# Side-chain replacements in a nanobody against a YolD-like protein

The target is a YolD-like family protein from Priestia, possibly a single domain of it. Its site is mainly helical and mixes hydrophobic and polar side chains, with smaller contributions from strands and loops.

Target sequence: MNKQPEASQPLLTEEQMEQINFTLIEALHTNKQVYLTYYKNGHRITETGFIQFVDSLGNLFVFIDEVFELKNKMRLSELIDVRFV

Starting nanobody (VHH, 122 residues): QVQLVETGGGLVQPGGSLRLSCTASGFTISKSNMYWVRQAPGKGLEWLSGIFGKSGRTSYARSVKGRFTISRDNAKNTLYLQMNSLQPDDTAVYFCVKLAPVLIGGGGMDYWGQGTQVTVSS

Co-folded model of the target and the binder:
């Protein structure tokens, strides 16, 4: 099912990156629910949940989905969008 | 050379108000994510509020929402924190921070001011 085309991962504009940077930090600090859109194996995936940890130097973040399944070691470089519910 | 200088701290009675100022140099505050953070005696750092880049969107920690207001004066390159209804729990050193973008790794650094002491005491 899943594809892994490198060239299909979208490039973000500077404005999109700034918006994600602000929203990600606010979500982390306030524990507010977000829609998280990221790229995985050639596909865009959107999930709902909470940001738990962000490590920009390690290119990682931790997310808990709405059924409380922990998704650790997700990559910041694969993020496309973060928006509050 | 990025510099952040906080002023406006001091001693205040419970229920009182203070406005903190943070004057920035070496960058344009209106194009940056700017934050206020505090550290109470014997405790870790607590994020309080942020203001987002050009749009000026703001956010607040639950502990200060409704009592504190972040704002900026882009012409003076200055960030503000208006603090109302202060209580002894608000006693801390308050820091102005410019955070590096999370998605742009490498090359960027967080910059912190030296802090300003706020003491809430009868």
């Amino acid at each position: 099912m899943n594809k892994q085309p490198e060239a299909s991962q979208p490039l973000l504009t500077e404005e999109q990156m700034e918006q994600i940077n602000f929203t990600l930090i606010e979500a982390l600090h306030t524990n507010k629910q977000v829609y998280l859109t990221y790229y995985k194996n050639g596909h865009r995936i959107t999930e709902t949940g909470f940001i738990q940890f962000v490590d920009s130097l390690g290119n990682l973040f931790v997310f808990i989905d709405e059924v409380f399944e922990l998704k650790n070691k997700m990559r910041l470089s694969e993020l496309i969008d973060v928006r509050f519910v | 050379q990025v510099q952040l200088v906080e002023t406006g701290g001091g001693l205040v009675q419970p229920g009182g108000s203070l406005r903190l100022s943070c004057t920035a140099s070496g960058f344009t505050i209106s194009k940056s994510n700017m934050y206020w953070v505090r550290q109470a005696p014997g405790k870790g750092l607590e994020w309080l509020s942020g203001i987002f880049g050009k749009s000026g969107r703001t956010s607040y920690a639950r502990s200060v929402k409704g009592r504190f207001t972040i704002s900026r004066d882009n012409a003076k390159n200055t960030l503000y924190l208006q603090m109302n209804s202060l209580q002894p729990d608000d006693t801390a050193v308050y820091f102005c921070v410019k955070l590096a973008p999370v998605l742009i790794g490498g090359g960027g650094m967080d910059y912190w001011g030296q802090g300003t002491q706020v003491t809430v005491s009868s």

All structures and changes in binding described here come from computation, not experiment. Numbering runs sequentially along each chain rather than following an antibody scheme.

Initially, the binder's CDR1 touches target I25, CDR2 gathers around target F22, and CDR3 reaches target M17, I20, N21, V54, S56 and L76. Each mutant is compared with the reference, the best design up to that point.

## I104G

The model says I104G strengthens the interface with the target. In CDR3, isoleucine rests against target M17, which glycine only grazes, while binder V102 exchanges target S56 for the hydrophobic L24. Glycine may free the loop to seat that valine better. This mutant becomes the reference.

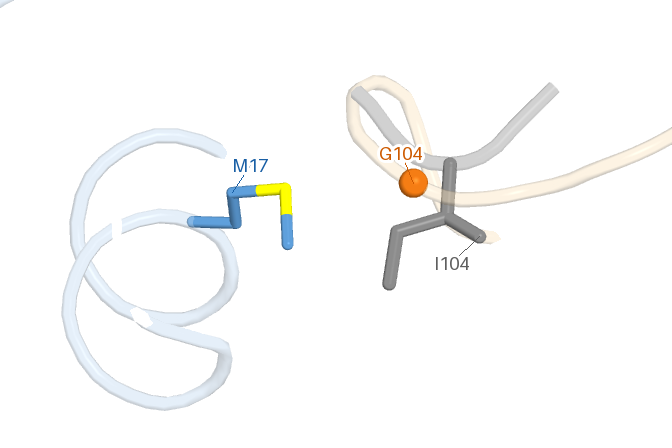
I104G beside target M17, with the old side chain gray, the new one orange and target residues blue. Only one of the repeated predictions is pictured each time, with dashes for its possible hydrogen bonds; only those that persist from model to model count as bonds in the text.

## Y35L

The model suggests that Y35L leaves affinity lower than before. The CDR1 tyrosine lies against target F22 and I25, whereas leucine keeps no steady contact, perhaps for lack of reach. New backbone hydrogen bonds from CDR2 to target E18 do not compensate, and tyrosine stays.

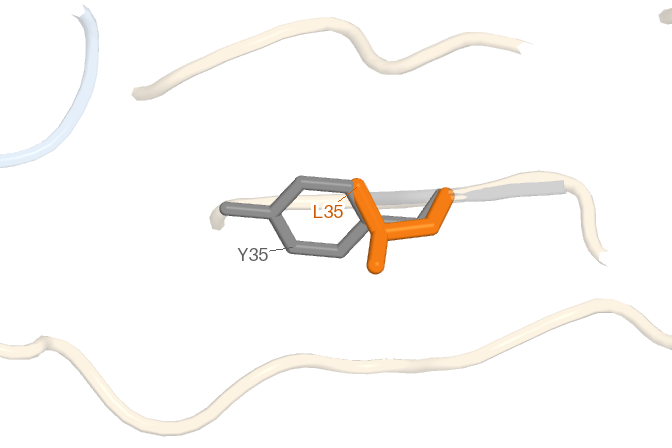
Y35L, with the old binder laid onto the new pose and no target residue near enough to draw.

## L103D

Swapped into the reference, L103D is predicted to impair binding severely. The CDR3 leucine contacts target M17, I20 and L76, and its backbone hydrogen-bonds to target N21. The mutant cannot be placed reliably, plausibly because burying a carboxylate among hydrophobic residues is costly.

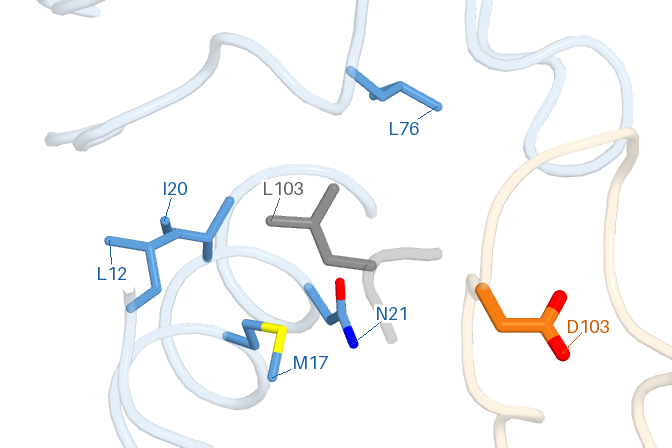
L103D laid onto the earlier pose, with target M17, I20, N21 and L76.

## P101Y

According to the model, P101Y weakens the interface. This CDR3 proline only brushes target N21 and S56, and the mutant has no dependable pose, so contacts explain little. Proline's rigid ring may help shape the loop.

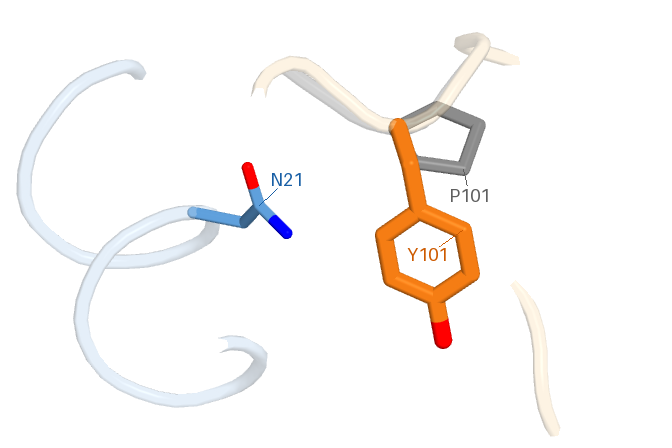
P101Y beside target N21.

## Y35V

Predicted affinity is lower with Y35V. The mutant's placement is uncertain, but a short, branched valine probably cannot reach target F22 and I25 as tyrosine does.

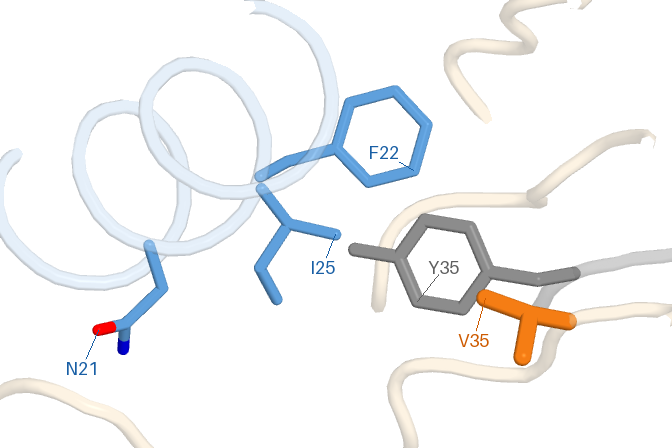
Y35V with target N21, F22 and I25.

## L103F

Introduced into the reference, L103F impairs modelled binding. Phenylalanine remains hydrophobic, yet no convincing complex emerges. The patch that leucine covers, target M17, I20 and L76, may therefore select for shape as well.

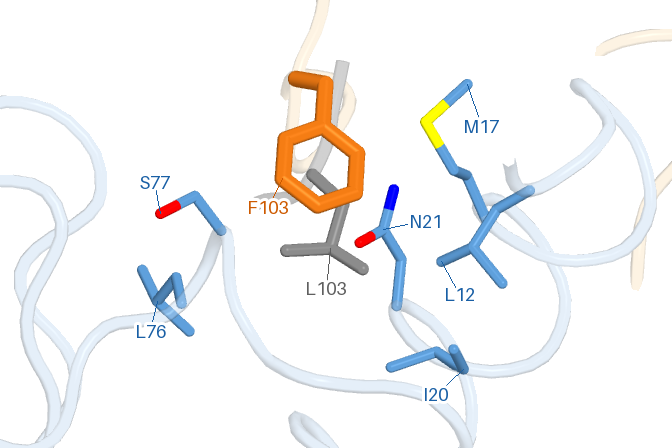
L103F laid onto the earlier pose, with target M17, I20, L76 and S77.

## L103W

The model indicates that L103W weakens the interface. The binding arrangement is unresolved, and the broad, rigid indole may fit poorly where leucine meets target M17, I20 and L76.

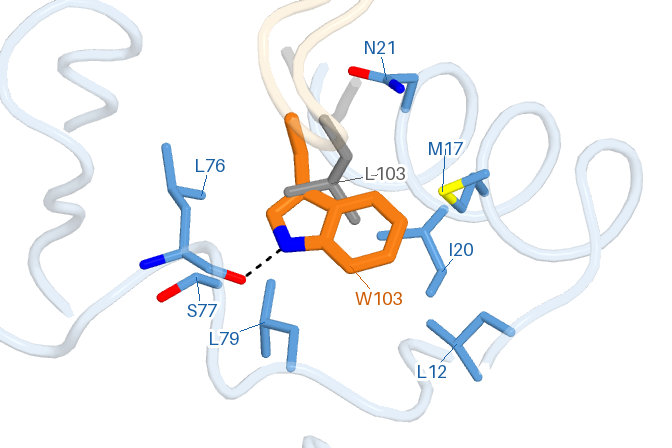
L103W among target M17, I20, L76 and L79.

## S59L

The model suggests that S59L leaves affinity far lower than before. The CDR2 serine sits against target F22 and E26 and hydrogen-bonds to the latter. Leucine yields no reliable pose; it lacks the hydroxyl and may crowd a close approach to the helix.

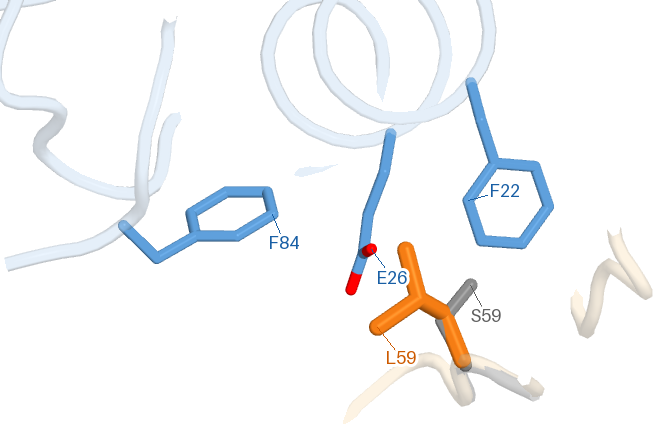
S59L laid onto the earlier pose, with target F22, E26 and F84.

## V102N

Placed in the reference, V102N sharply impairs predicted binding. The CDR3 valine nestles among target L24, V54 and L76, whose side chains offer an amide no hydrogen-bond partners. That mismatch may be why the mutant cannot be positioned with confidence.

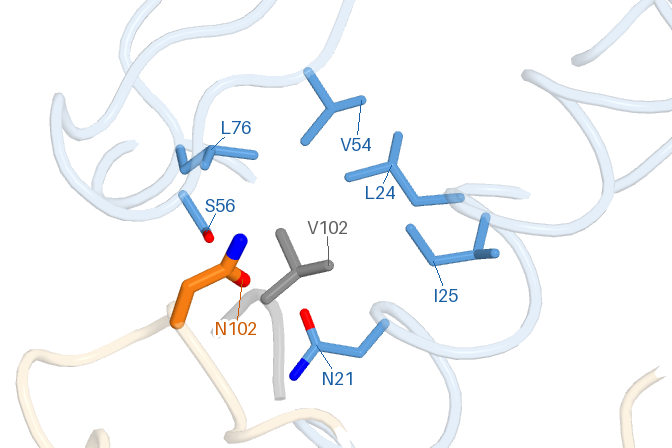
V102N with target N21, L24, V54 and L76.

## L103Y

The model says L103Y weakens the interface. No trustworthy pose replaces leucine's fit against target M17, I20 and L76. Together with the other aromatics and aspartate, this suggests a preference for a medium-sized aliphatic side chain, and leucine is retained.

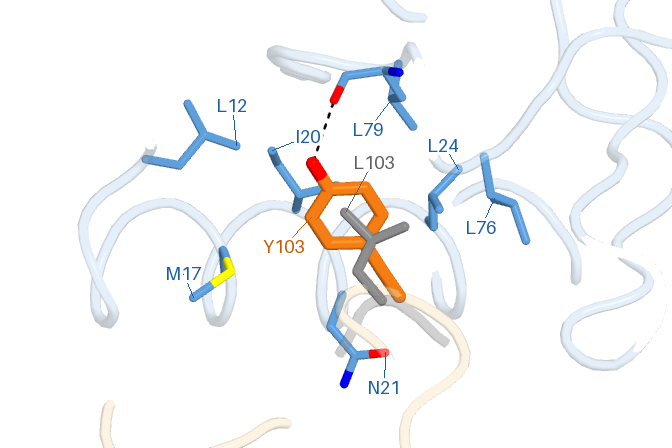
L103Y among target M17, I20, L24 and L76.

## Y35D

Computed affinity falls with Y35D. The mutant's orientation is in doubt, but a short, charged aspartate seems a poor substitute for a ring lying against the nonpolar target residues F22 and I25.

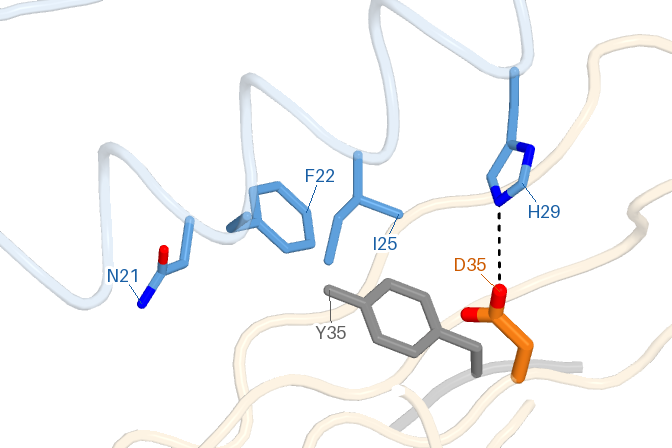
Y35D with target N21, F22, I25 and H29.

## Y35F

Swapped into the reference, Y35F is expected to impair binding. Phenylalanine preserves the ring that meets target F22 and I25, yet gives no well-defined complex. The tyrosine hydroxyl thus appears to matter, although the contacts do not show why.

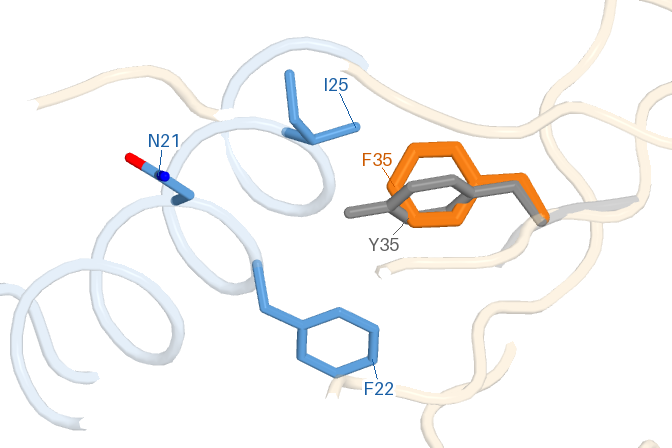
Y35F laid onto the earlier pose, with target N21, F22 and I25.

## S59Y

In the model, S59Y greatly weakens the interface. Tyrosine offers a hydroxyl, but on a much longer side chain, and its pose is unreliable. As with leucine, bulk probably fits badly where serine adjoins target F22 and E26. The reference still carries only I104G.

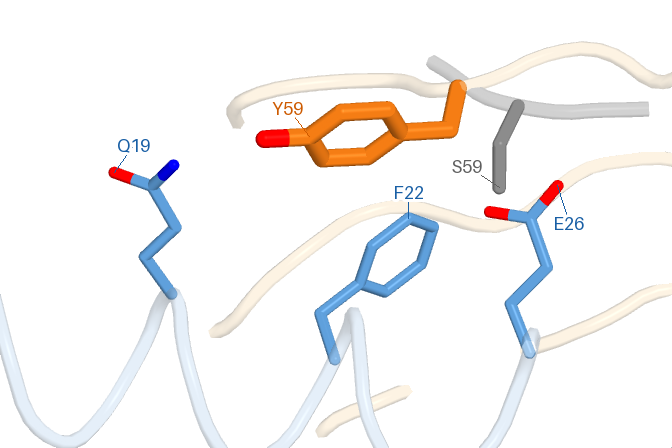
S59Y with target Q19, F22 and E26.

## F52V

The model suggests that F52V leaves affinity higher than before. In CDR2, valine keeps phenylalanine's contacts with target E18 and F22 but gives up Q19, while binder K54 gains a backbone hydrogen bond to target E18. The smaller side chain may let the loop settle closer to the helix. F52V joins the reference.

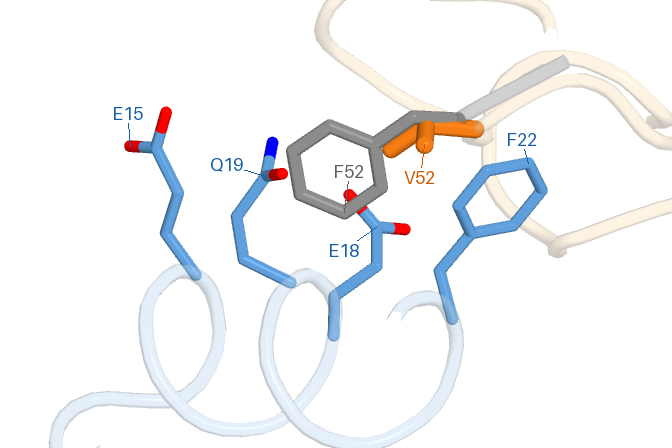
F52V with target E15, E18, Q19 and F22.

## P101T

Added to this reference, P101T strongly impairs computed binding. Threonine, like proline, only skims target N21 and S56, so contacts do not account for the loss. Both replacements at this position are consistent with proline holding CDR3 in a useful conformation.

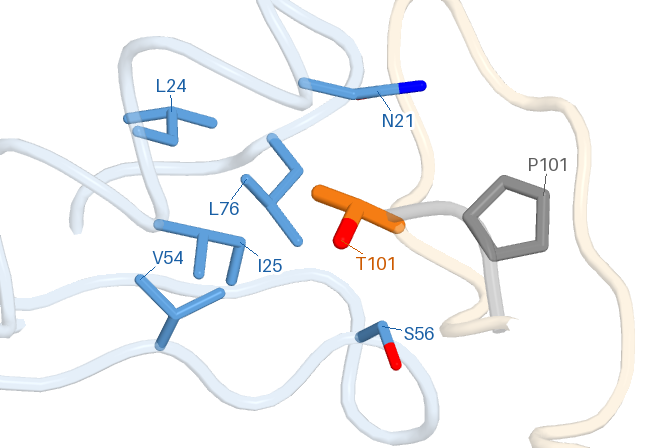
P101T with target N21, I25, S56 and L76.

## S55G

The model says S55G strengthens the interface. The CDR2 serine hydrogen-bonds to target Q19, whereas glycine has no persistent contact, and binder S59 also loses its hydrogen bond to target E26. In exchange, binder G53 gains a backbone hydrogen bond to target E18, and framework W47 meets target E26. Glycine's backbone freedom may permit this rearrangement. The replacement is carried forward.

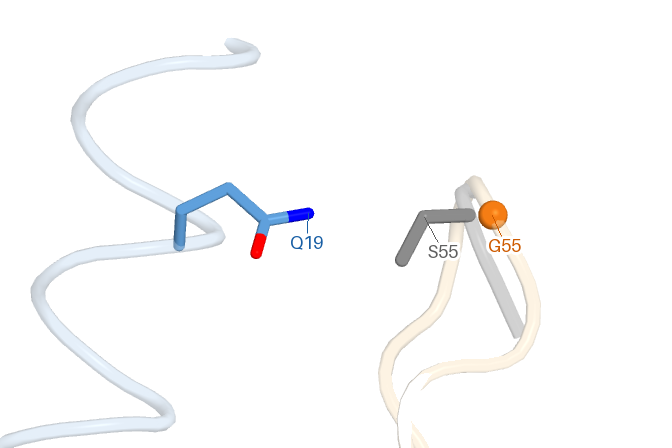
S55G beside target Q19.

## R57S

Predicted affinity is much lower after R57S. The CDR2 arginine hydrogen-bonds to target Q19 and T23 and lies along F22, while serine scarcely reaches Q19 and F22. Losing this combination of polar and nonpolar contact apparently outweighs the gains binder V102 makes with target N21 and I25.

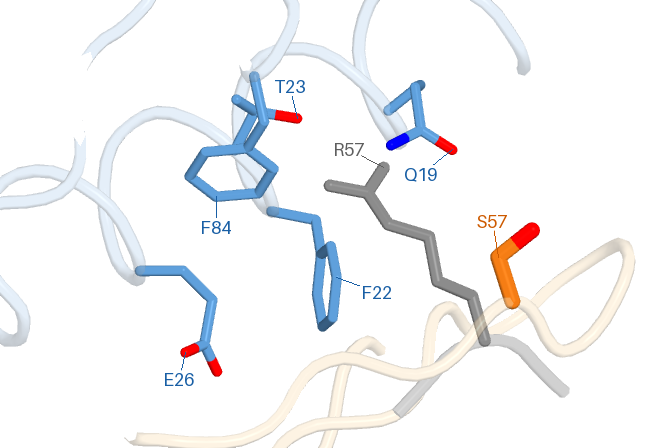
R57S with target Q19, F22, T23 and E26.

## N33L

Introduced into the reference, N33L greatly impairs modelled binding. Both residues touch target F22 from CDR1, but only asparagine hydrogen-bonds to the backbone of target E18. Binder Y35, W47 and V102 also lose contact with target F22, E26 and L24, respectively, although V102 gains I25. The amide may help align the binder on the helix, and asparagine is kept.

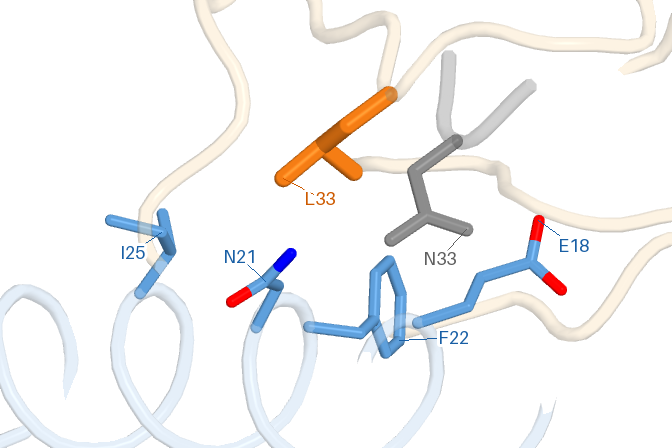
N33L with target E18, N21, F22 and I25.

## The design combining F52V, S55G and I104G

The best design overall carries F52V, S55G and I104G. Its predicted binding is far better than that of the start, and its interface is modelled with moderate confidence.

Final sequence: QVQLVETGGGLVQPGGSLRLSCTASGFTISKSNMYWVRQAPGKGLEWLSGIVGKGGRTSYARSVKGRFTISRDNAKNTLYLQMNSLQPDDTAVYFCVKLAPVLGGGGGMDYWGQGTQVTVSS

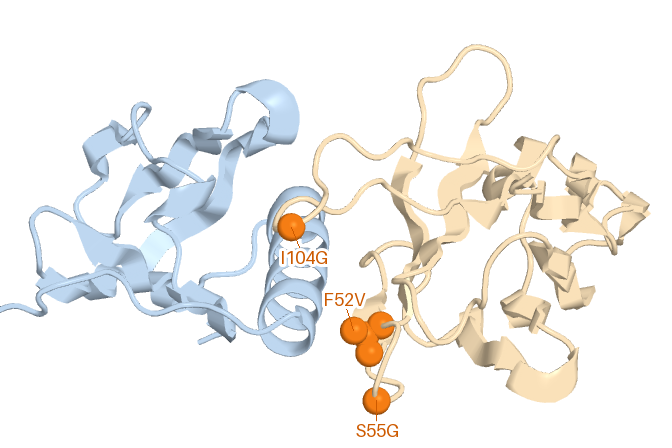
The final complex, with the target pale blue, the binder pale orange and the changes F52V, S55G and I104G as orange spheres.

The predictions favor aliphatic side chains in CDR3: V102 against target L24, V54 and L76, and L103 against target M17, I20 and L76, with its backbone bonded to N21. Around target F22 they favor residues that combine packing with a polar group: binder N33 bonding to the target E18 backbone, Y35 reaching target I25, and R57 bonding to target Q19 and T23.

Other binder positions seem to govern fit. The model prefers proline at 101, compact valine at 52, small serine at 59, and glycine at 55 and 104, with the CDR2 backbone engaging target E18. It disfavors bulk at 59, a polar amide at 102, negative charge or aromatic rings at 103, and every tested departure from N33, Y35, R57 and P101.